Client: The target is a phage tail assembly protein from an unclassified Brevundimonas: MTDKTPTAVAVASSNITVVKDSDGRELHIKKLNTLEGAKLTRACGDAASNQPYMIYATLAASVRQIDDTPMQFPKSVDQVESLIGRLDDAGMEAVARWAESLAPQNQDDVWSAAKN

The starting antibody Fv, numbered sequentially along each chain, is: VH: QVQLQQSDAELVKPGASVKISCKASGYTFTGYFMHWAKQKPEQGLEWIGYIRVENGSTKYNEKFKGKATLTADKSSSTAYMQLNSLTSEDSAVYFCKRSHIDHWGQGTTLTVSS VL: DIQMTQSPASLSVSVGETVTITCRASENTDNSWAWYQQKQGKSPQLLVYAVDELADGVPSRFSGSGSGTQYSLKINSLQSEDFGSYYCQHSYDSAKTFGGGTRLEIK

Here is the predicted structure of the unmutated complex.
């Protein structure tokens, strides 16, 4: 009667980008929405004041699936670091390259975000 | 409803080969990986490998390289696993399973006996 | 190679008790752990994926947790239909994707 929503159907209904890393793994990447960003900030706790750390955490948390394996959205710094470890250099470089393709093109957008 | 219907139990002699099928229905076959697992009686599960149905690429547990070959036929929505050079250690129940989803085939019992 | 240990190997408990089944890896793993239930003569069924996400239709008395080297499945208020075998799985090391299993027997 009710079909459980397959992961593939859920992926089709969202802005998922699939990239390959240098090890040949497929990374399924989705930009964090505002709620996810807030939850990640909470998960990072005291580390959230460390901007370089938050960059790594945000990149890692953007990876929702590796090949056909769904990944837990991290809820603590330990889980952030576990995800970074699974991605390793190859995965982190691939998601960083994806994030660079989204880099802000307008100084005013950065300025506006800072005032909010 | 998603279904994975596996081929019937096989009784074979050592040294032979067997090809186990897994026919998929109720979903888009090419949208998923197909995994295979082995379970010996009274023992745990071992992951054999997967095939990405869309493009045919495979990944194997090192222990099963050379033993197992995974293929898929898109036109019949059927995945296959061939096991070669059978020995009694290959006697087990073999399952196909769709990735990301709680859907396993019913299992195929392979008995290798002289 | 990552070595995995699932414990206990078997457990006999009464209805209503709480049980915890644990899988340990020899080194840090990742956020991809799953748990399966298998009734005798049947195929495994997914209980938990991505460490702590319940599969659809799984009762809330089941929960998953863990990070680093240790991951657990907890069953609160055990019911008679919960007997069977339980397996953890991760996809980090293909040679060791399933734990050895836990047979849960109801007294």
């Amino acid at each position: 009667m009710t079909d459980k929503t397959p992961t593939a159907v859920a992926v089709a209904s969202s802005n998922i980008t699939v990239v390959k890393d240098s090890d040949g793994r497929e990374l399924h990447i989705k930009k964090l929405n505002t709620l996810e960003g807030a939850k990640l900030t909470r998960a990072c706790g005291d580390a959230a004041s460390n901007q370089p750390y938050m960059i790594y955490a945000t990149l890692a948390a953007s990876v929702r699936q590796i090949d056909d394996t769904p990944m837990q959205f991290p809820k603590s710094v330990d889980q952030v670091e576990s995800l970074i470890g699974r991605l390793d250099d190859a995965g982190m470089e691939a998601v960083a390259r994806w994030a660079e393709s989204l880099a802000p093109q307008n100084q005013d957008d950065v300025w506006s975000a800072a005032k909010n | 409803q998603v279904q994975l219907q596996q081929s019937d139990a096989e009784l074979v002699k050592p040294g032979a080969s067997v090809k186990i099928s897994c026919k998929a229905s109720g979903y888009t076959f090419t949208g998923y990986f197909m995994h295979w697992a082995k379970q010996k009686p009274e023992q745990g599960l071992e992951w054999i490998g997967y095939i990405r149905v869309e493009n045919g690429s495979t990944k194997y547990n090192e222990k099963f390289k050379g033993k197992a070959t995974l293929t898929a036929d898109k036109s019949s929505s059927t995945a296959y696993m061939q096991l070669n050079s059978l020995t009694s250690e290959d006697s087990a129940v073999y399952f196909c399973k769709r990735s990301h989803i709680d859907h396993w085939g019913q299992g195929t019992t392979l008995t290798v006996s002289s | 190679d990552i070595q995995m240990t699932q414990s206990p190997a078997s457990l006999s408990v009464s209805v209503g008790e709480t049980v915890t089944i644990t899988c340990r890896a020899s080194e840090n793993t990742d956020n991809s752990w799953a748990w399966y239930q298998q009734k005798q003569g049947k195929s495994p069924q997914l209980l938990v994926y991505a460490v702590d996400e319940l599969a659809d239709g799984v009762p809330s008395r089941f929960s998953g947790s863990g990070s680093g080297t240790q991951y657990s499945l907890k069953i609160n208020s055990l019911q008679s239909e919960d007997f069977g075998s339980y397996y953890c799985q991760h996809s980090y090391d293909s040679a060791k994707t399933f734990g050895g299993g836990t047979r849960l027997e109801i007294k």

Consultant: All structures and outcomes here are computed rather than measured, so real binding may differ.

Client: What happens with heavy G31F and light V51T?

Consultant: Predicted binding is essentially unchanged, so the starting design remains the parent. Heavy Phe31, like the glycine, finds no steady partner. Light Val51 rests against target Gln72, whereas the similarly shaped but more polar threonine only grazes it. Light Asn31 loses a backbone hydrogen bond to Gln72, and light Tyr49 gains contact with target Pro6.

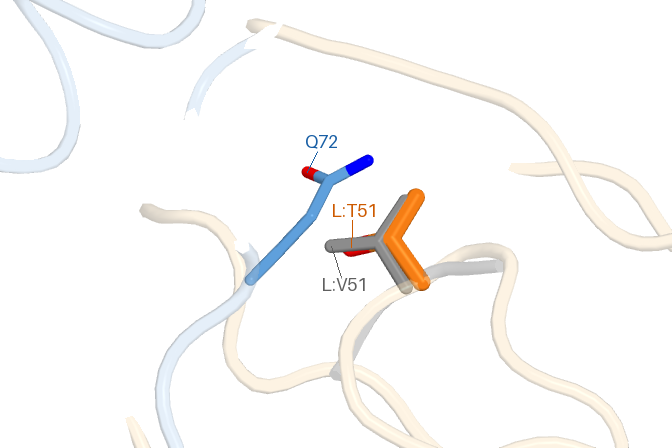
Light V51T beside target Gln72, with the old side chain gray, the new one orange and target residues blue. Only one of the repeated predictions is pictured each time, with dashes for its possible hydrogen bonds; the discussion ignores those that don't recur across predictions.

Client: And heavy H35D?

Consultant: It makes little difference to predicted binding and is not kept. Heavy His35 hydrogen-bonds to target Asp68, and aspartate puts a like charge there instead. Light Lys96 forms a new salt bridge with Asp68, which may offset the repulsion.

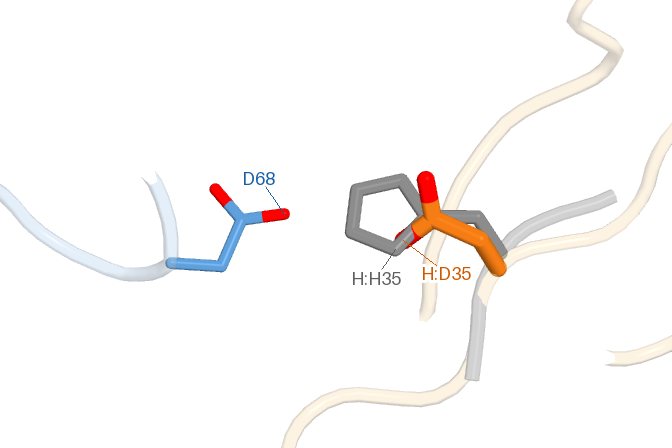
Heavy H35D beside target Asp68.

Client: How about heavy Y32F with light S32D?

Consultant: The pair is predicted to weaken binding, so the parent stays. Heavy Tyr32 lies against target Pro6, while light Ser32 touches target Met71 and hydrogen-bonds to Arg86. Aspartate might seem a natural partner for that arginine, but the candidate has no reliable pose, and either mutation could be responsible.

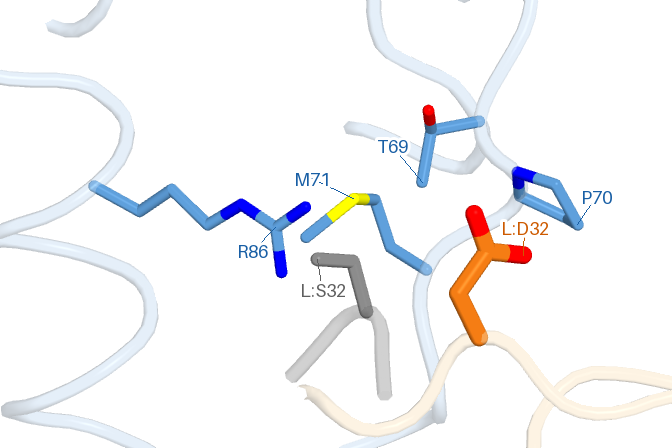
Light S32D with target Thr69, Pro70, Met71 and Arg86.

Client: What do heavy H100S and I101V do?

Consultant: They are predicted to boost binding, and this candidate becomes the parent. In CDR-H3, His100 simply leans on target Thr69. Ser100 hydrogen-bonds to Thr69 and to Asp68, with the backbones of both partners taking part. Val101 meets target Pro6 and Pro70, where isoleucine had no steady contact. Heavy Arg98 also gains a salt bridge to target Asp3, although light Ser32 loses its bond to Arg86. The smaller side chains may let the loop settle closer, but their contributions cannot be separated.

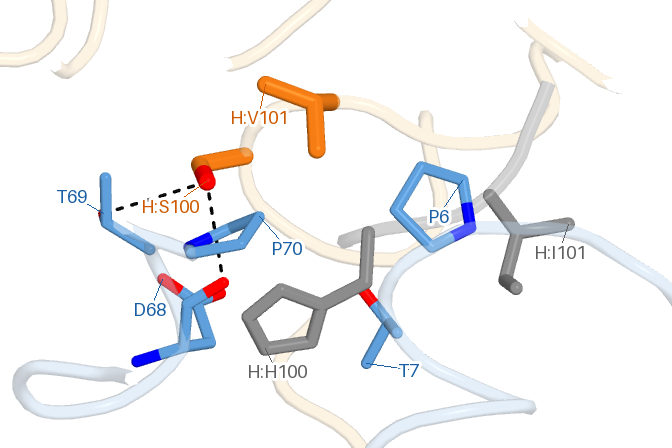
Heavy H100S and I101V with target Pro6, Thr7, Asp68, Thr69 and Pro70, the old binder laid onto the new pose.

Client: What about light S32Y?

Consultant: Predicted binding is much weaker, and the mutation is dropped. Ser32 sits against target Met71, and with tyrosine no dependable pose emerges. The likely explanation is too little room for an aromatic ring.

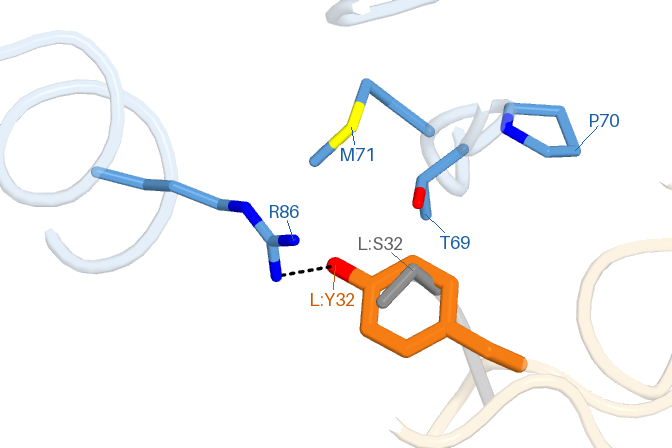
Light S32Y with target Thr69, Pro70, Met71 and Arg86.

Client: Suppose we take light Y92D and D93F?

Consultant: Predicted binding holds about level, so the parent stands. In CDR-L3, Tyr92 lies against target Arg86, which both new residues only brush, and Asp92 makes no salt bridge. Replacing Asp93 removes a like charge near target Asp67, perhaps compensating for the lost aromatic contact.

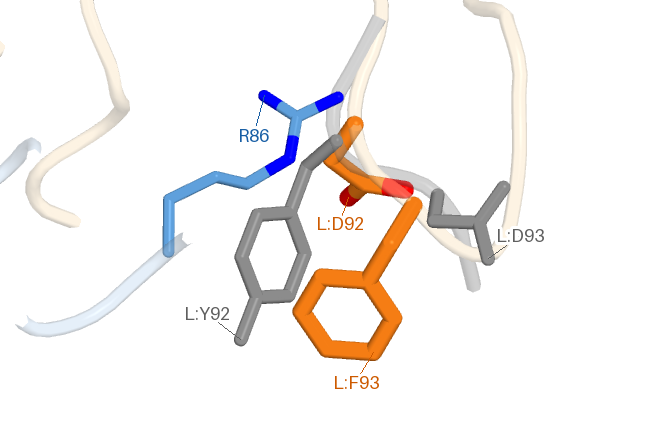
Light Y92D and D93F near target Arg86.

Client: And light T29I with V51A?

Consultant: That combination is computed to be unfavorable and is set aside. In the parent, Thr29 hardly reaches target Ser82, while Val51 presses on Gln72. Alanine would offer Gln72 less surface, but the candidate's pose is too uncertain to single out either mutation.

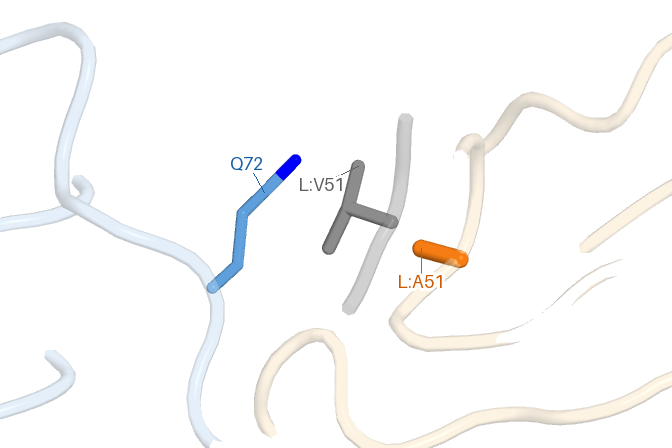
Light V51A beside target Gln72.

Client: How do heavy S99G and light N31S fare?

Consultant: Predicted binding is stronger, and both go into the new parent. Heavy Ser99 contacts target Thr7 and Asp68, which glycine only skims. Light Ser31 keeps the asparagine's hydrogen bonds to target Gln72 but gives up the one to Gln79. The gains lie elsewhere: heavy Gly31 forms a backbone hydrogen bond with target Val9, heavy Tyr32 bonds to Thr5, and heavy Ser100 nestles against Asp68. Trimming these side chains may improve the overall fit, though neither mutation can take the credit alone.

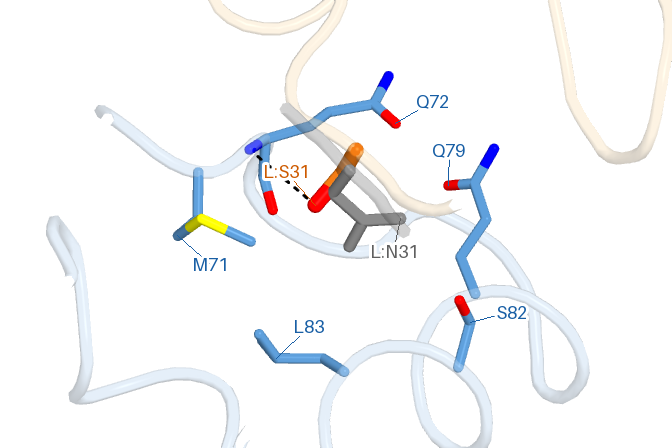
Light N31S with target Met71, Gln72, Gln79, Ser82 and Leu83.

Client: What comes of heavy S100L and V101P?

Consultant: There is no appreciable change in predicted binding, and the parent is retained. The pose shifts, with Leu100 lying on target Pro70 instead of bonding to Asp68. Pro101 loses the valine's contacts with Pro6, Thr7 and Pro70, and the heavy chain's bonds to Val9 and Thr5 disappear. The contacts do not explain why so many losses are tolerated.

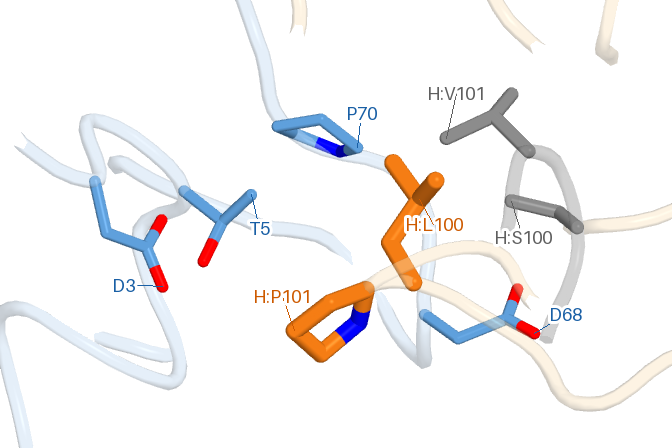
Heavy S100L and V101P with target Asp3, Thr5, Asp68 and Pro70, the old binder laid onto the new pose.

Client: What about heavy G31D?

Consultant: It is computed to be roughly neutral and is not adopted. The hydrogen bond to target Val9 survives, as it uses only backbone atoms, and the new carboxylate finds no partner. Heavy Val101 loses contact with target Pro6, and heavy Asp102 with Thr7.

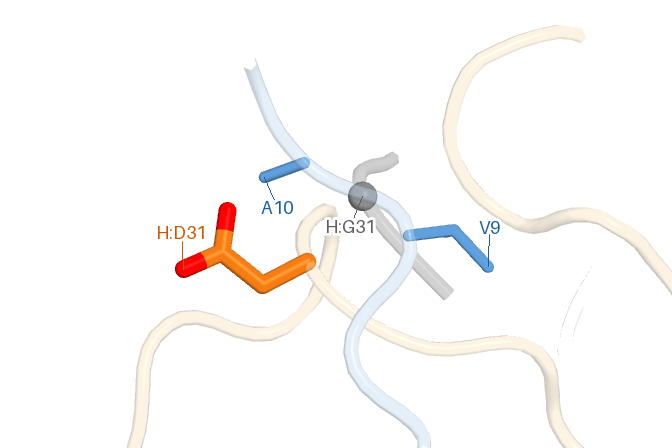
Heavy G31D near target Val9 and Ala10.

Client: And heavy G99M?

Consultant: Methionine is predicted to diminish binding, so glycine stays. Met99 makes fuller contact with target Asp68, but heavy Gly31 and Tyr32 lose their bonds to Val9 and Thr5. Its bulk may push the target's N-terminal stretch away from CDR-H1, while a hydrophobic side chain offers little to an aspartate.

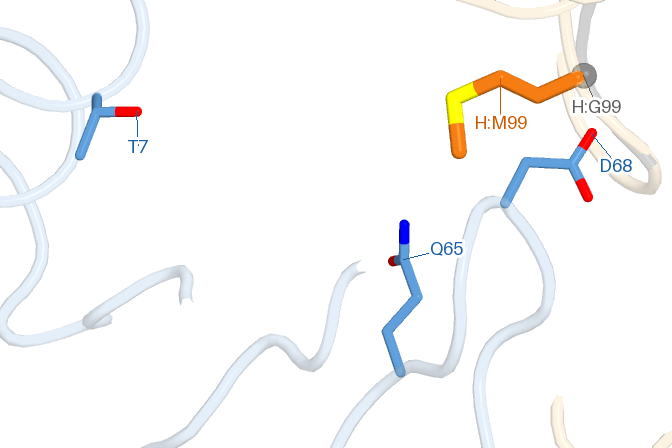
Heavy G99M with target Thr7, Gln65 and Asp68.

Client: How does heavy R52N with light V51Q turn out?

Consultant: It is predicted to weaken binding sharply, and neither is kept. Heavy Arg52 only grazes target Glu26 in the parent, and light Val51 rests on Gln72. The candidate has no trustworthy pose. Losing a positive charge near an acidic patch could matter, as could replacing compact valine with a long polar side chain.

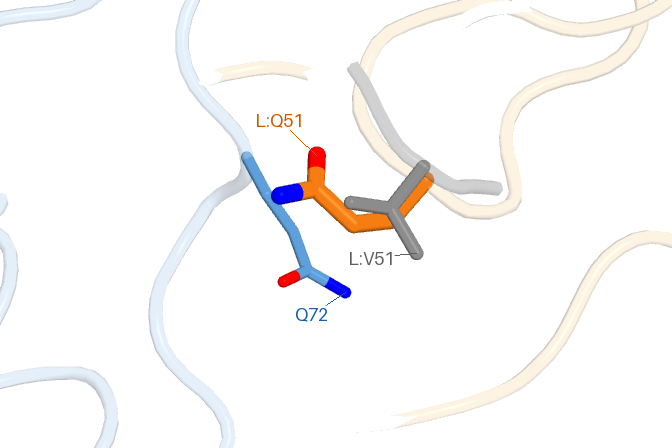
Light V51Q beside target Gln72, with the candidate laid onto the parent's pose.

Client: What does light S91V do?

Consultant: This mutation is computed to be favorable and gives us a new parent. Ser91 by now scarcely touches target Thr69, whereas valine fits against it. Threonine has a methyl group as well as a hydroxyl, so a small hydrophobic neighbor plausibly suits it. That apparently outweighs heavy Val101 and Asp102 no longer resting on target Thr7.

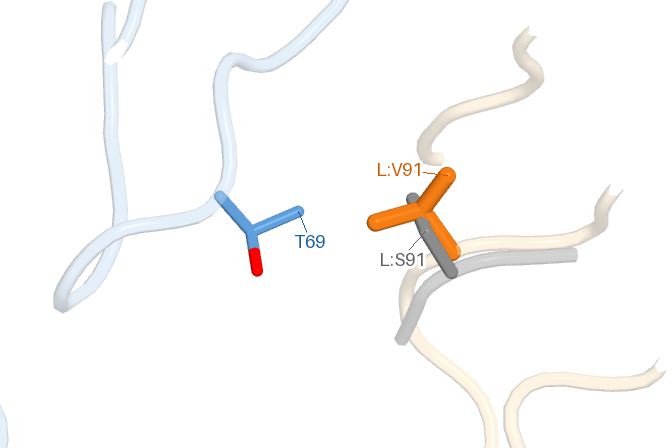
Light S91V beside target Thr69.

Client: And light T29I with S32L?

Consultant: Predicted binding is far weaker, so the parent is unchanged. Neither residue at position 29 has a steady target contact. Ser32 lightly touches target Thr69 and Pro70, while leucine presses on Thr69, Met71 and Arg86. Hydrogen bonds vanish between light Ser31 and target Gln72, light Tyr92 and Arg25, and heavy Asp102 and Thr7. Leucine may act as a wedge, consistent with the tyrosine result, although T29I appears only in unfavorable candidates and could share the blame.

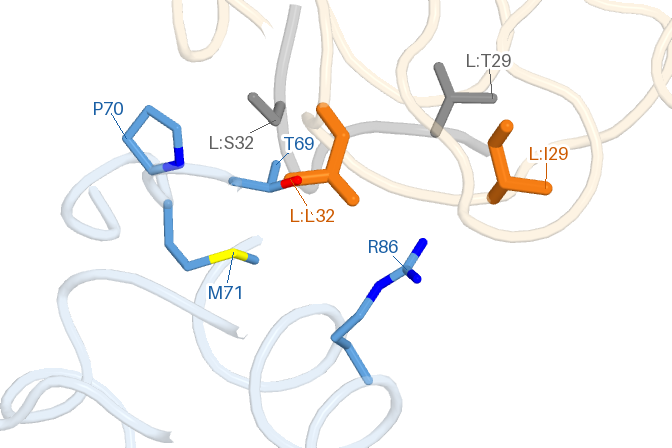
Light S32L and T29I with target Thr69, Pro70, Met71 and Arg86.

Client: What about light Y92W?

Consultant: Tryptophan is predicted to strengthen binding and is carried forward. Tyr92 hydrogen-bonds to target Arg25 and lies against Ile66, Thr69 and Arg86. Trp92 gives up that bond but keeps the other contacts and reaches Met71, so the broader ring probably covers this partly hydrophobic patch better. Heavy Arg52 also gains a salt bridge to target Asp67, while light Ser31 loses its backbone bond to Gln72.

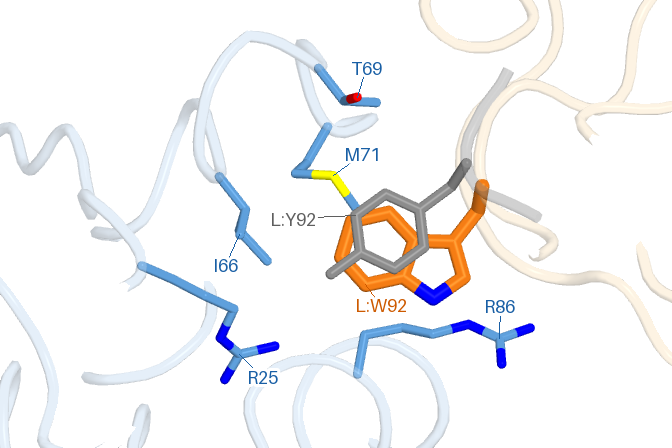
Light Y92W with target Arg25, Ile66, Thr69, Met71 and Arg86.

Client: Which design comes out best overall?

Consultant: The one with heavy S99G, H100S and I101V and light N31S, S91V and Y92W. Its predicted binding is far stronger than the starting design's, and its interface is modelled with confidence. Its sequence is: VH: QVQLQQSDAELVKPGASVKISCKASGYTFTGYFMHWAKQKPEQGLEWIGYIRVENGSTKYNEKFKGKATLTADKSSSTAYMQLNSLTSEDSAVYFCKRGSVDHWGQGTTLTVSS VL: DIQMTQSPASLSVSVGETVTITCRASENTDSSWAWYQQKQGKSPQLLVYAVDELADGVPSRFSGSGSGTQYSLKINSLQSEDFGSYYCQHVWDSAKTFGGGTRLEIK

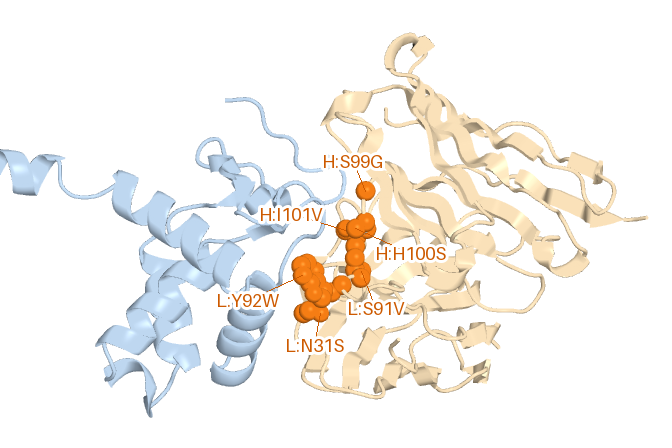
The final complex, with the target pale blue, the binder pale orange and side chains that differ from the start as orange spheres.

Client: So what does this target want from a binder?

Consultant: The predictions favor a close fit around the target loop from Asp67 to Gln72. On the light chain, that means a small hydrophobic residue at 91 against Thr69 and a broad aromatic at 92 across Ile66, Thr69, Met71 and Arg86. They also favor serines at 31 and 32. Light Tyr49 and Ala50 cover Pro70, Val51 meets Gln72, and Asp52 bonds to Gln72 and pairs with Lys75.

On the heavy chain, the favored design has compact residues in CDR-H3: Gly99, Ser100 bonding to target Asp68, and Val101 on Pro70, though leucine and proline are tolerated together at 100 and 101. Heavy Phe33 and His35 also meet Asp68, Tyr32 holds Thr5, and Arg52 supplies positive charge for Glu26 and Asp67.

The predictions argue most clearly against bulk at light 32 and heavy 99. More tentatively, since these come only in pairs, they discourage aspartate at light 32, isoleucine at light 29, alanine or glutamine at light 51, and replacing heavy Tyr32 or Arg52. An added contact appears to help only when the surrounding interface can accommodate it.